Nanobody designs against a treble clef zinc finger domain-containing protein from Chloroflexota

Target sequence: MGKISPEYNLKVLYPDIAKQWDIKKNHPLKPEDFTPGSGKKKIWWICEKQHSYDSTIKSRTRGTGCSMCCLESRK

Starting nanobody, numbered sequentially along the chain: QVQLQESGGGLVQAGGSLRLSCAASGSTSSIDFRGWYRQAPGKEREFVAGIFSGGTTNYADSVKGRFTISRDNDTVYLQMNSLKPEDTAVYYCAAFIEDEDNDFYAYSYWGQGTQVTVSS

Folding the sequences together gives this model.
Amino acid sequence: MGKISPEYNLKVLYPDIAKQWDIKKNHPLKPEDFTPGSGKKKIWWICEKQHSYDSTIKSRTRGTGCSMCCLESRK
Amino acid sequence: QVQLQESGGGLVQAGGSLRLSCAASGSTSSIDFRGWYRQAPGKEREFVAGIFSGGTTNYADSVKGRFTISRDNDTVYLQMNSLKPEDTAVYYCAAFIEDEDNDFYAYSYWGQGTQVTVSS
């Protein structure tokens, strides 16, 4: 077992999710540092409408996104 | 320990099809993700397609609609249709087992690679 590889990480497998990474709030952590199934650490995200929120990578890769965008779309 | 054996590579004309196989043996029940990667001369190895243990599939944009990944027990298949000369590469099967206690660690296992050559 070793550190996660350049071939198997969030950026490689879920590039659209990785683009929403809040670089400033998560520094020095990068999407390349995490497995796609990572569920231990809350990560900061910025959605397309610029809402800031935290969630685990596991929740994001399973389809959970910004709660504010979800509420707005139901109205 | 996981061992991976690829097969099915070869030479094909553009527009043709190939089916790659990757048989896994050893401690296969713990594998979280199996996938195909490829490396063309002078380029870095890139992701092609993969399947999670739960059945979810992922594809690189460059192969979406042309390649299909599937799994039957311990064998993963890559059906490659509408092949282009740009698909020429050595294709590697890989398997990954994530550490449940650490978001930064995974075991990685790789096959030996199989050459795919697409002529114009």
């Amino acid at each position: 077992m070793g550190k996660i590889s350049p071939e198997y990480n969030l950026k490689v497998l879920y590039p659209d999710i990785a683009k929403q990474w809040d670089i400033k709030k998560n520094h020095p952590l990068k999407p390349e540092d995490f497995t796609p199934g990572s569920g231990k650490k809350k990560i900061w995200w910025i959605c397309e409408k610029q809402h800031s929120y935290d969630s685990t990578i596991k929740s994001r890769t399973r389809g959970t996104g910004c709660s504010m965008c979800c509420l707005e779309s139901r109205k | 320990q996981v061992q991976l054996q690829e097969s099915g590579g070869g030479l094909v004309q553009a527009g043709g099809s190939l089916r790659l196989s990757c048989a896994a043996s050893g401690s296969t029940s713990s594998i979280d993700f199996r996938g195909w990667y490829r490396q063309a001369p002078g380029k870095e190895r890139e992701f092609v397609a993969g399947i999670f243990s739960g059945g979810t599939t992922n594809y690189a944009d460059s192969v979406k609609g042309r390649f299909t990944i599937s799994r039957d027990n311990d064998t993963v298949y890559l059906q490659m249709n509408s092949l282009k000369p740009e698909d020429t590469a050595v294709y590697y099967c890989a398997a990954f087992i994530e550490d449940e206690d650490n978001d930064f660690y995974a075991y990685s296992y790789w096959g030996q690679g199989t050459q795919v050559t697409v002529s114009s």

All structures are computational models, and every effect on binding is a prediction drawn from them rather than a measurement.

Design 1. The CDR3 mutation A106R decreases predicted affinity relative to the starting nanobody, which serves as the baseline. A106 makes a backbone-to-backbone hydrogen bond with target G2. The arginine variant cannot be placed on the target with confidence, so its contacts offer no explanation, although a long, charged side chain may be hard to accommodate where the chains lie so close. Alanine is retained.

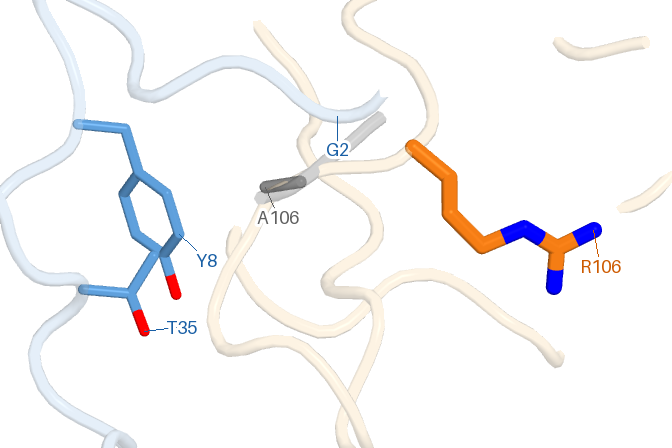
A106R beside target G2, Y8 and T35, with the old side chain in gray, the new one in orange and target residues in blue. Throughout, dashed lines are the polar contacts of just the one model drawn; the text counts only contacts that most of the models share.

Design 2. With N58K in CDR2, the nanobody is predicted to bind better. Both residues hydrogen-bond to the backbone of target L13, but lysine also lies against target Y14, plausibly because its longer aliphatic stem can reach the ring. Elsewhere, binder F52 gains contact with target Y8, while binder F104 loses a backbone hydrogen bond with target I4. This design becomes the baseline.

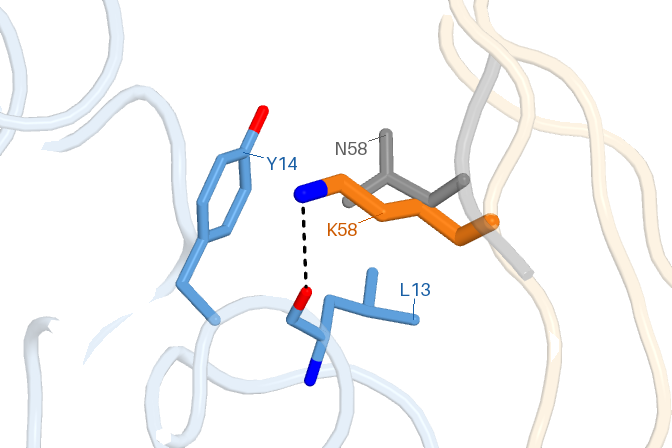
N58K with target L13 and Y14.

Design 3. Y107F, in CDR3, scores about level with the baseline. The tyrosine rests against M1 and G2 at the target's N-terminus, whereas phenylalanine, which lacks only the hydroxyl, keeps no persistent contact. Those terminal contacts therefore seem to contribute little. The mutation is not carried forward.

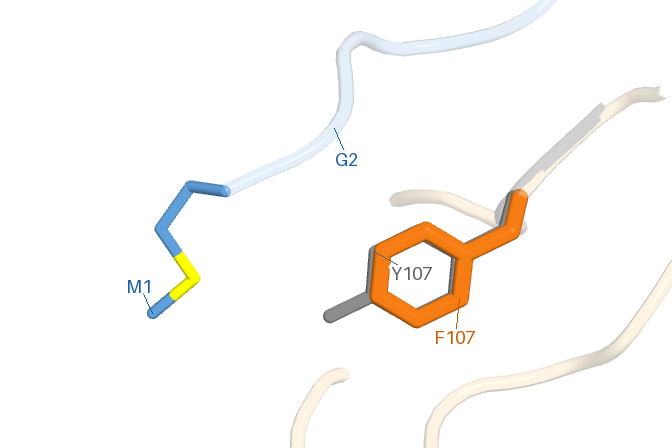
Y107F with target M1 and G2.

Design 4. Predicted affinity is essentially unchanged by the CDR3 mutation Y105F. Either ring lies along target G2, K3 and I4, which suggests that the hydroxyl is dispensable for this packing. The baseline keeps its tyrosine.

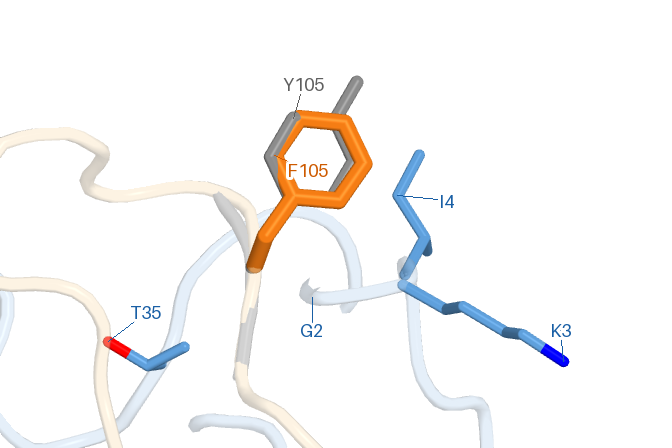
Y105F with target G2, K3, I4 and T35.

Design 5. The CDR2 variant F52N underperforms the baseline in silico. F52 sits against target Y8, Y14 and P36, a group of rings well suited to an aromatic partner. The smaller, polar asparagine makes no lasting contact with the target, and the loss of nonpolar packing probably accounts for the decline. F52 stays.

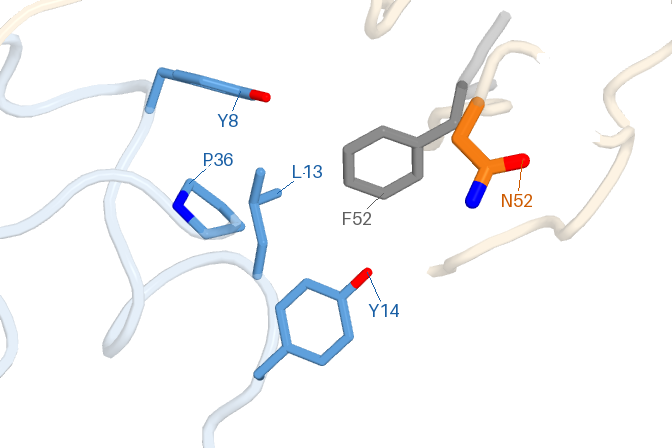
F52N with target Y8, L13, Y14 and P36.

Design 6. Y107H is predicted to bind about as well as the baseline. Histidine offers a smaller, more polar ring and does not maintain the tyrosine's contacts with target M1 and G2. As with phenylalanine, giving them up has no evident cost, and the baseline is unchanged.

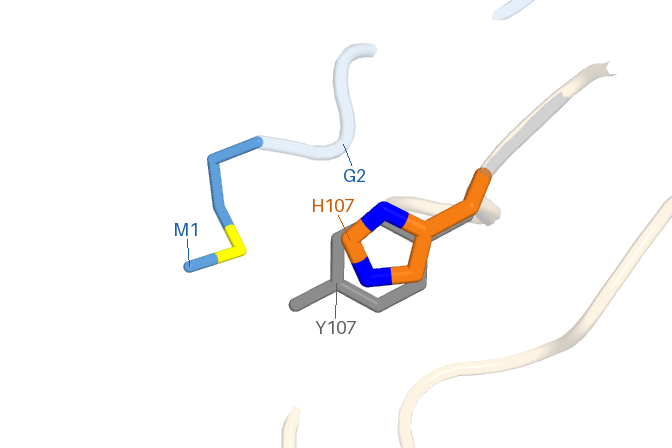
Y107H with target M1 and G2.

Design 7. Introducing F52R lowers predicted affinity. Arginine trades the ring's packing against target Y8, Y14 and P36 for hydrogen bonds to Y14 and the backbone of target T61, and it brings a positive charge near target R62. In CDR3, D103 gains a backbone hydrogen bond to target T35 but loses contact with target F34, and F104 loses contact with target D33. The new polar bonds apparently cannot offset the lost packing and possible repulsion, and the mutation is dropped.

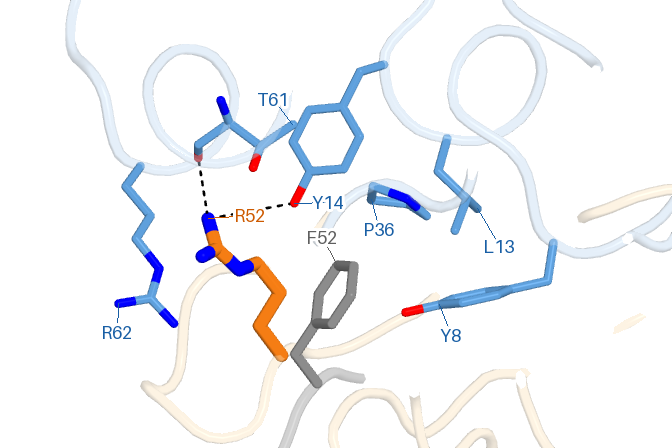
F52R with target Y8, L13, Y14, P36, T61 and R62.

Design 8. Y107L leaves predicted affinity about where it was. The aliphatic leucine has no stable target contact in place of the tyrosine's with M1 and G2, while binder D103 adds a backbone hydrogen bond to target T35. An aromatic ring does not appear necessary at 107, but removing it brings no benefit, so Y107 remains.

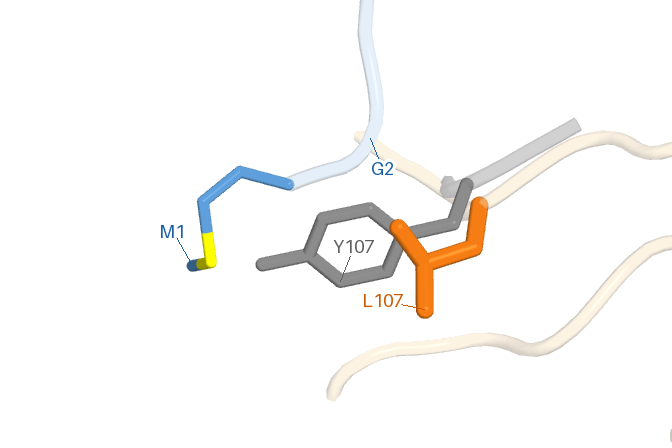
Y107L with target M1 and G2.

Design 9. The CDR3 mutation E98M scores far below the baseline. E98 hydrogen-bonds to target Y8 and T35, lies against both, and also bonds to the backbone of target G37. Methionine has similar reach but no carboxylate, and it only leans on G37. Binder D103 is disturbed too: it loses contact with target F34, its backbone-to-backbone bond with T35 and its bond to the backbone of target K41, though its backbone forms a different bond to T35. This site seems to need hydrogen-bond acceptors more than bulk, and E98 is kept.

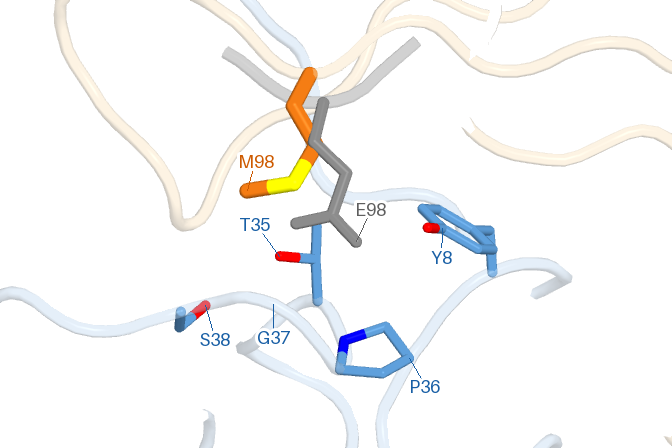
E98M with target Y8, T35, P36, G37 and S38.

Design 10. E98A is predicted to bind worse than the baseline. Alanine retains none of the glutamate's interactions with target Y8, T35 and G37, and binder F52 also loses contact with target Y8 and P36. The decline is smaller than with methionine, perhaps because a small residue leaves the bonds made by binder D103 intact. Both results point to the carboxylate, and the mutation is discarded.

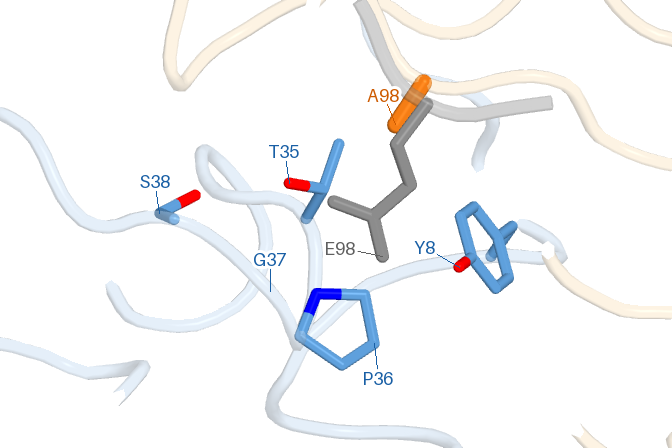
E98A with target Y8, T35, P36, G37 and S38.

Design 11. Predicted affinity decreases with K58T. Threonine preserves the hydrogen bond to the backbone of target L13 but lacks the lysine's contact with target Y14, and binder F52 no longer meets target Y8. The pattern resembles that of the original asparagine, suggesting that a short polar residue leaves useful surface uncovered. Lysine stays in the baseline.

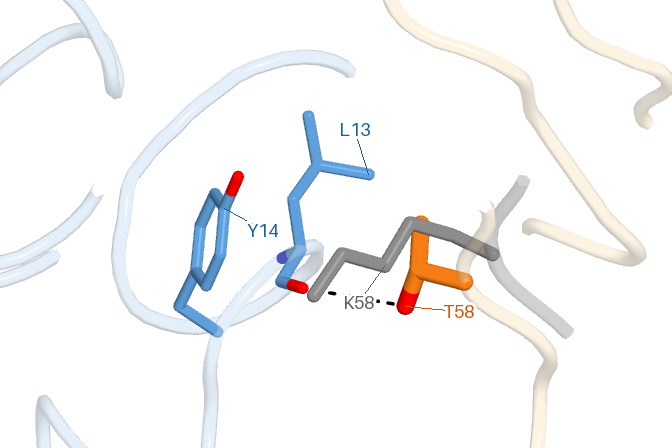
K58T with target L13 and Y14.

Design 12. E100P, in CDR3, outperforms the baseline in silico. Glutamate and proline alike only graze target K40, and the contact gained lies elsewhere, between binder F52 and target L13. Local contacts thus do not explain the result. Proline restricts backbone motion and might favor the bound shape of the loop, but this is conjecture. The design, carrying N58K and E100P, becomes the baseline.

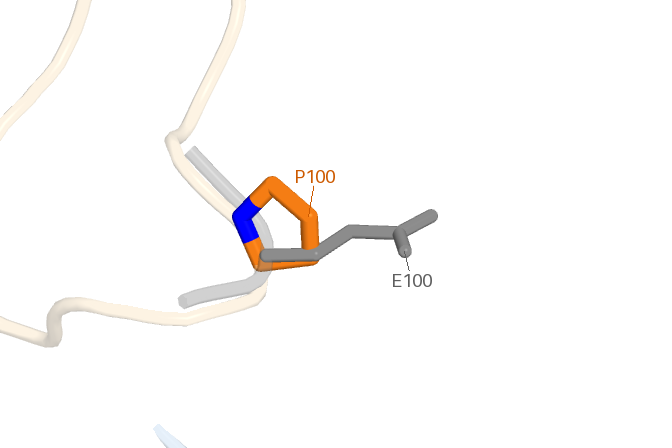
E100P, with no target residue near enough to be drawn.

Design 13. Y107T scores on a par with the new baseline. The tyrosine here contacts only target M1, and threonine has no consistent partner; binder F52 also loses contact with target L13. Position 107 evidently tolerates a small polar residue as well as larger ones. The mutation is not adopted.

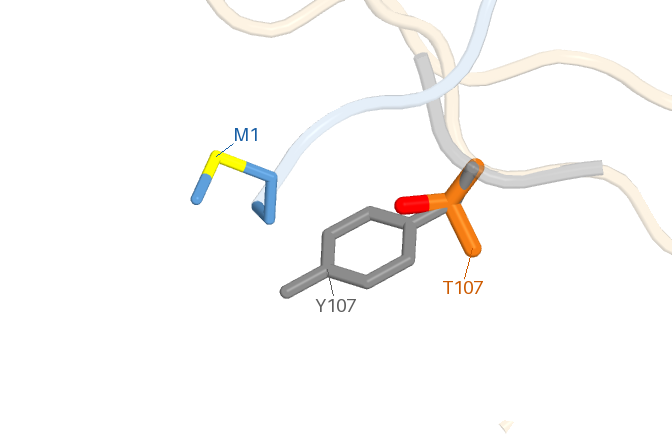
Y107T with target M1.

Design 14. The CDR1 variant D32H is predicted to bind worse. Both side chains make only marginal contact with target Y8, and the differences appear elsewhere. Binder Y105 and Y107 gain contacts with target I4 and G2, respectively, and binder A106 forms a backbone hydrogen bond with target K3. Meanwhile, binder F52 loses target L13 and binder F104 loses target L29. These mixed shifts give no clear cause, and D32 is retained.

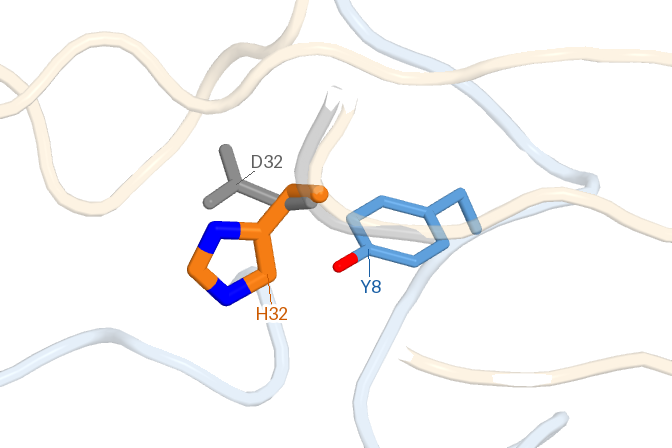
D32H with target Y8.

Design 15. K58R makes no appreciable difference to predicted affinity. Like lysine, arginine hydrogen-bonds to the backbone of target L13 and lies against target Y14, and it adds some packing with L13. The two long side chains appear to fill the same role, and the baseline keeps K58.

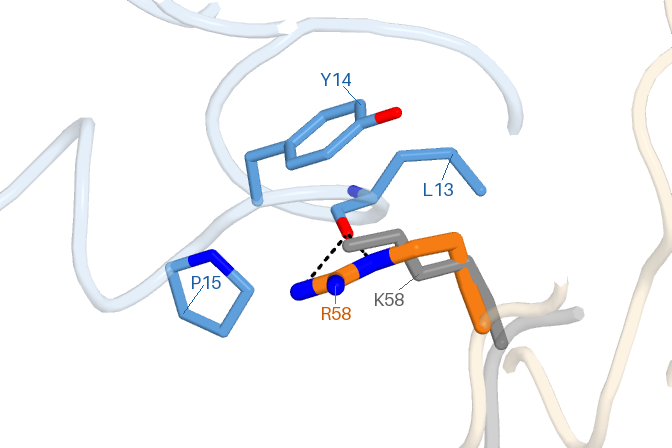
K58R with target L13, Y14 and P15.

Design 16. K58L performs much like the baseline in silico. Leucine gives up the hydrogen bond to target L13 but makes nonpolar contact with both L13 and Y14. Elsewhere, binder E98 and Y105 gain packing with target G37 and I4, respectively, binder A106 gains a backbone bond with target K3, and binder F52 loses L13. Lysine, arginine and leucine all reach Y14, whereas asparagine and threonine do not, so that contact seems more important than charge or the hydrogen bond. Lysine is again kept.

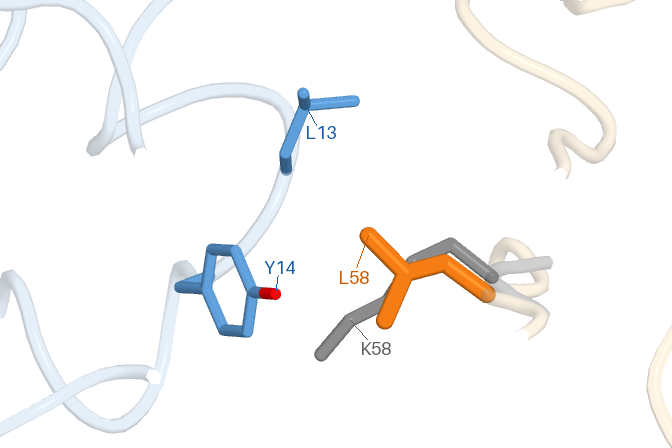
K58L with target L13 and Y14.

Design 17. With F96S in CDR3, predicted affinity decreases sharply. Serine still contacts target Y8, as phenylalanine does, and the only contact lost is between binder F52 and target L13, which hardly explains so large a drop. A serine presumably covers much less of Y8, and the phenylalanine ring may also support neighboring binder residues. F96 remains.

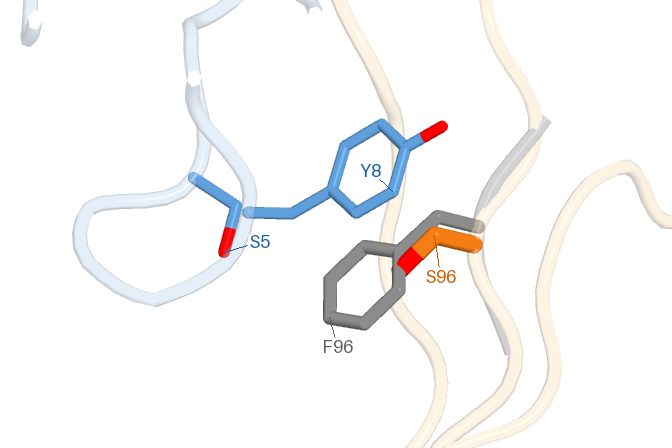
F96S with target S5 and Y8.

Design 18. F52G is predicted to bind far worse than the baseline. Without a side chain, position 52 loses its contacts with target L13, Y14 and P36, and binder F104 also parts from target L29. Glycine likely leaves this hydrophobic patch uncovered and may loosen CDR2. As with asparagine and arginine, the result favors phenylalanine, which is retained.

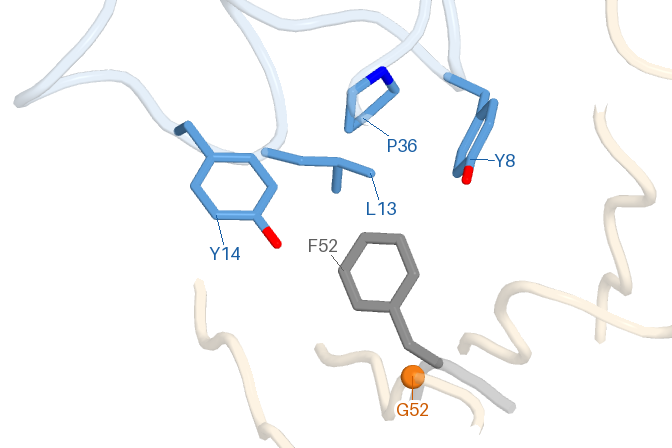
F52G with target Y8, L13, Y14 and P36.

Design 19. The CDR3 mutation N102S scores far above the baseline. Asparagine has no regular target contact and serine only brushes target K40, but the adjacent residues engage more fully. Binder D103 gains a hydrogen bond to target S38, and binder F104 and Y105 both gain packing with target I4. The effect is probably indirect, with the smaller residue letting the loop settle against the target. The mutation is carried forward.

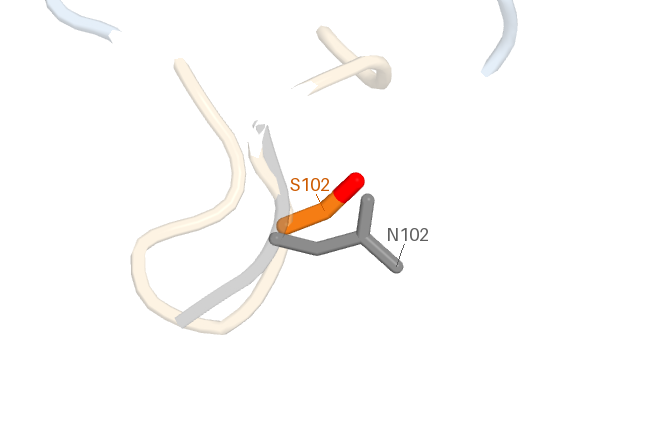
N102S, with no target residue near enough to be drawn.

The best design overall is design 19, which combines N58K, E100P and N102S. It is predicted to bind far better than the starting nanobody, and its interface is modelled with confidence.

Final sequence: QVQLQESGGGLVQAGGSLRLSCAASGSTSSIDFRGWYRQAPGKEREFVAGIFSGGTTKYADSVKGRFTISRDNDTVYLQMNSLKPEDTAVYYCAAFIEDPDSDFYAYSYWGQGTQVTVSS

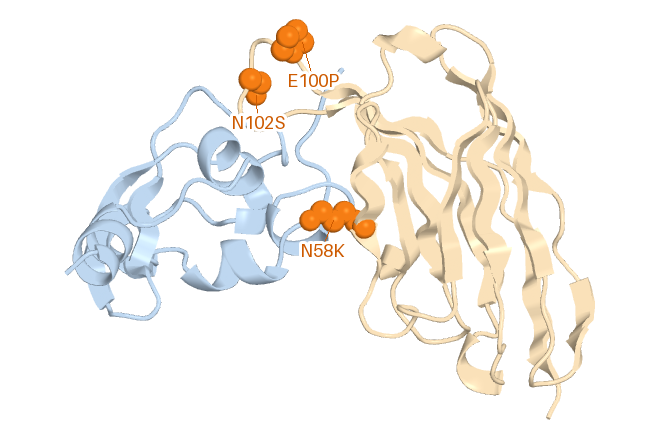
The final complex, with the target in pale blue, the nanobody in pale orange and the side chains that differ from the start as orange spheres.

The predictions favor a binder that covers the target's Y8, L13, Y14 and P36 with large nonpolar groups. Binder F52 spans this patch and F96 meets Y8, and both are best kept aromatic. Position 58 needs a side chain that reaches target Y14, for which lysine, arginine and leucine serve about equally. Beside the patch, binder E98 supplies a carboxylate to target Y8, T35 and the G37 backbone.

Other contacts are present in the model but untested by mutation. Binder D103 hydrogen-bonds along the target loop at T35 and S38 to K41, and binder F104 sits among target I4, L29, D33 and F34. Binder F33 covers target Y8 and L13, and binder F47 covers target V12 and L13. Framework Y37, R45 and W110 surround target E7, with R45 forming a salt bridge.

Within CDR3, the predictions favor proline at 100 and serine at 102, probably for their effect on the loop, since neither makes much contact. Position 107 is permissive, and 105 accepts tyrosine or phenylalanine. They disfavor glycine, asparagine or arginine at 52, serine at 96, loss of the carboxylate at 98, short polar residues at 58, histidine at 32 and arginine at 106.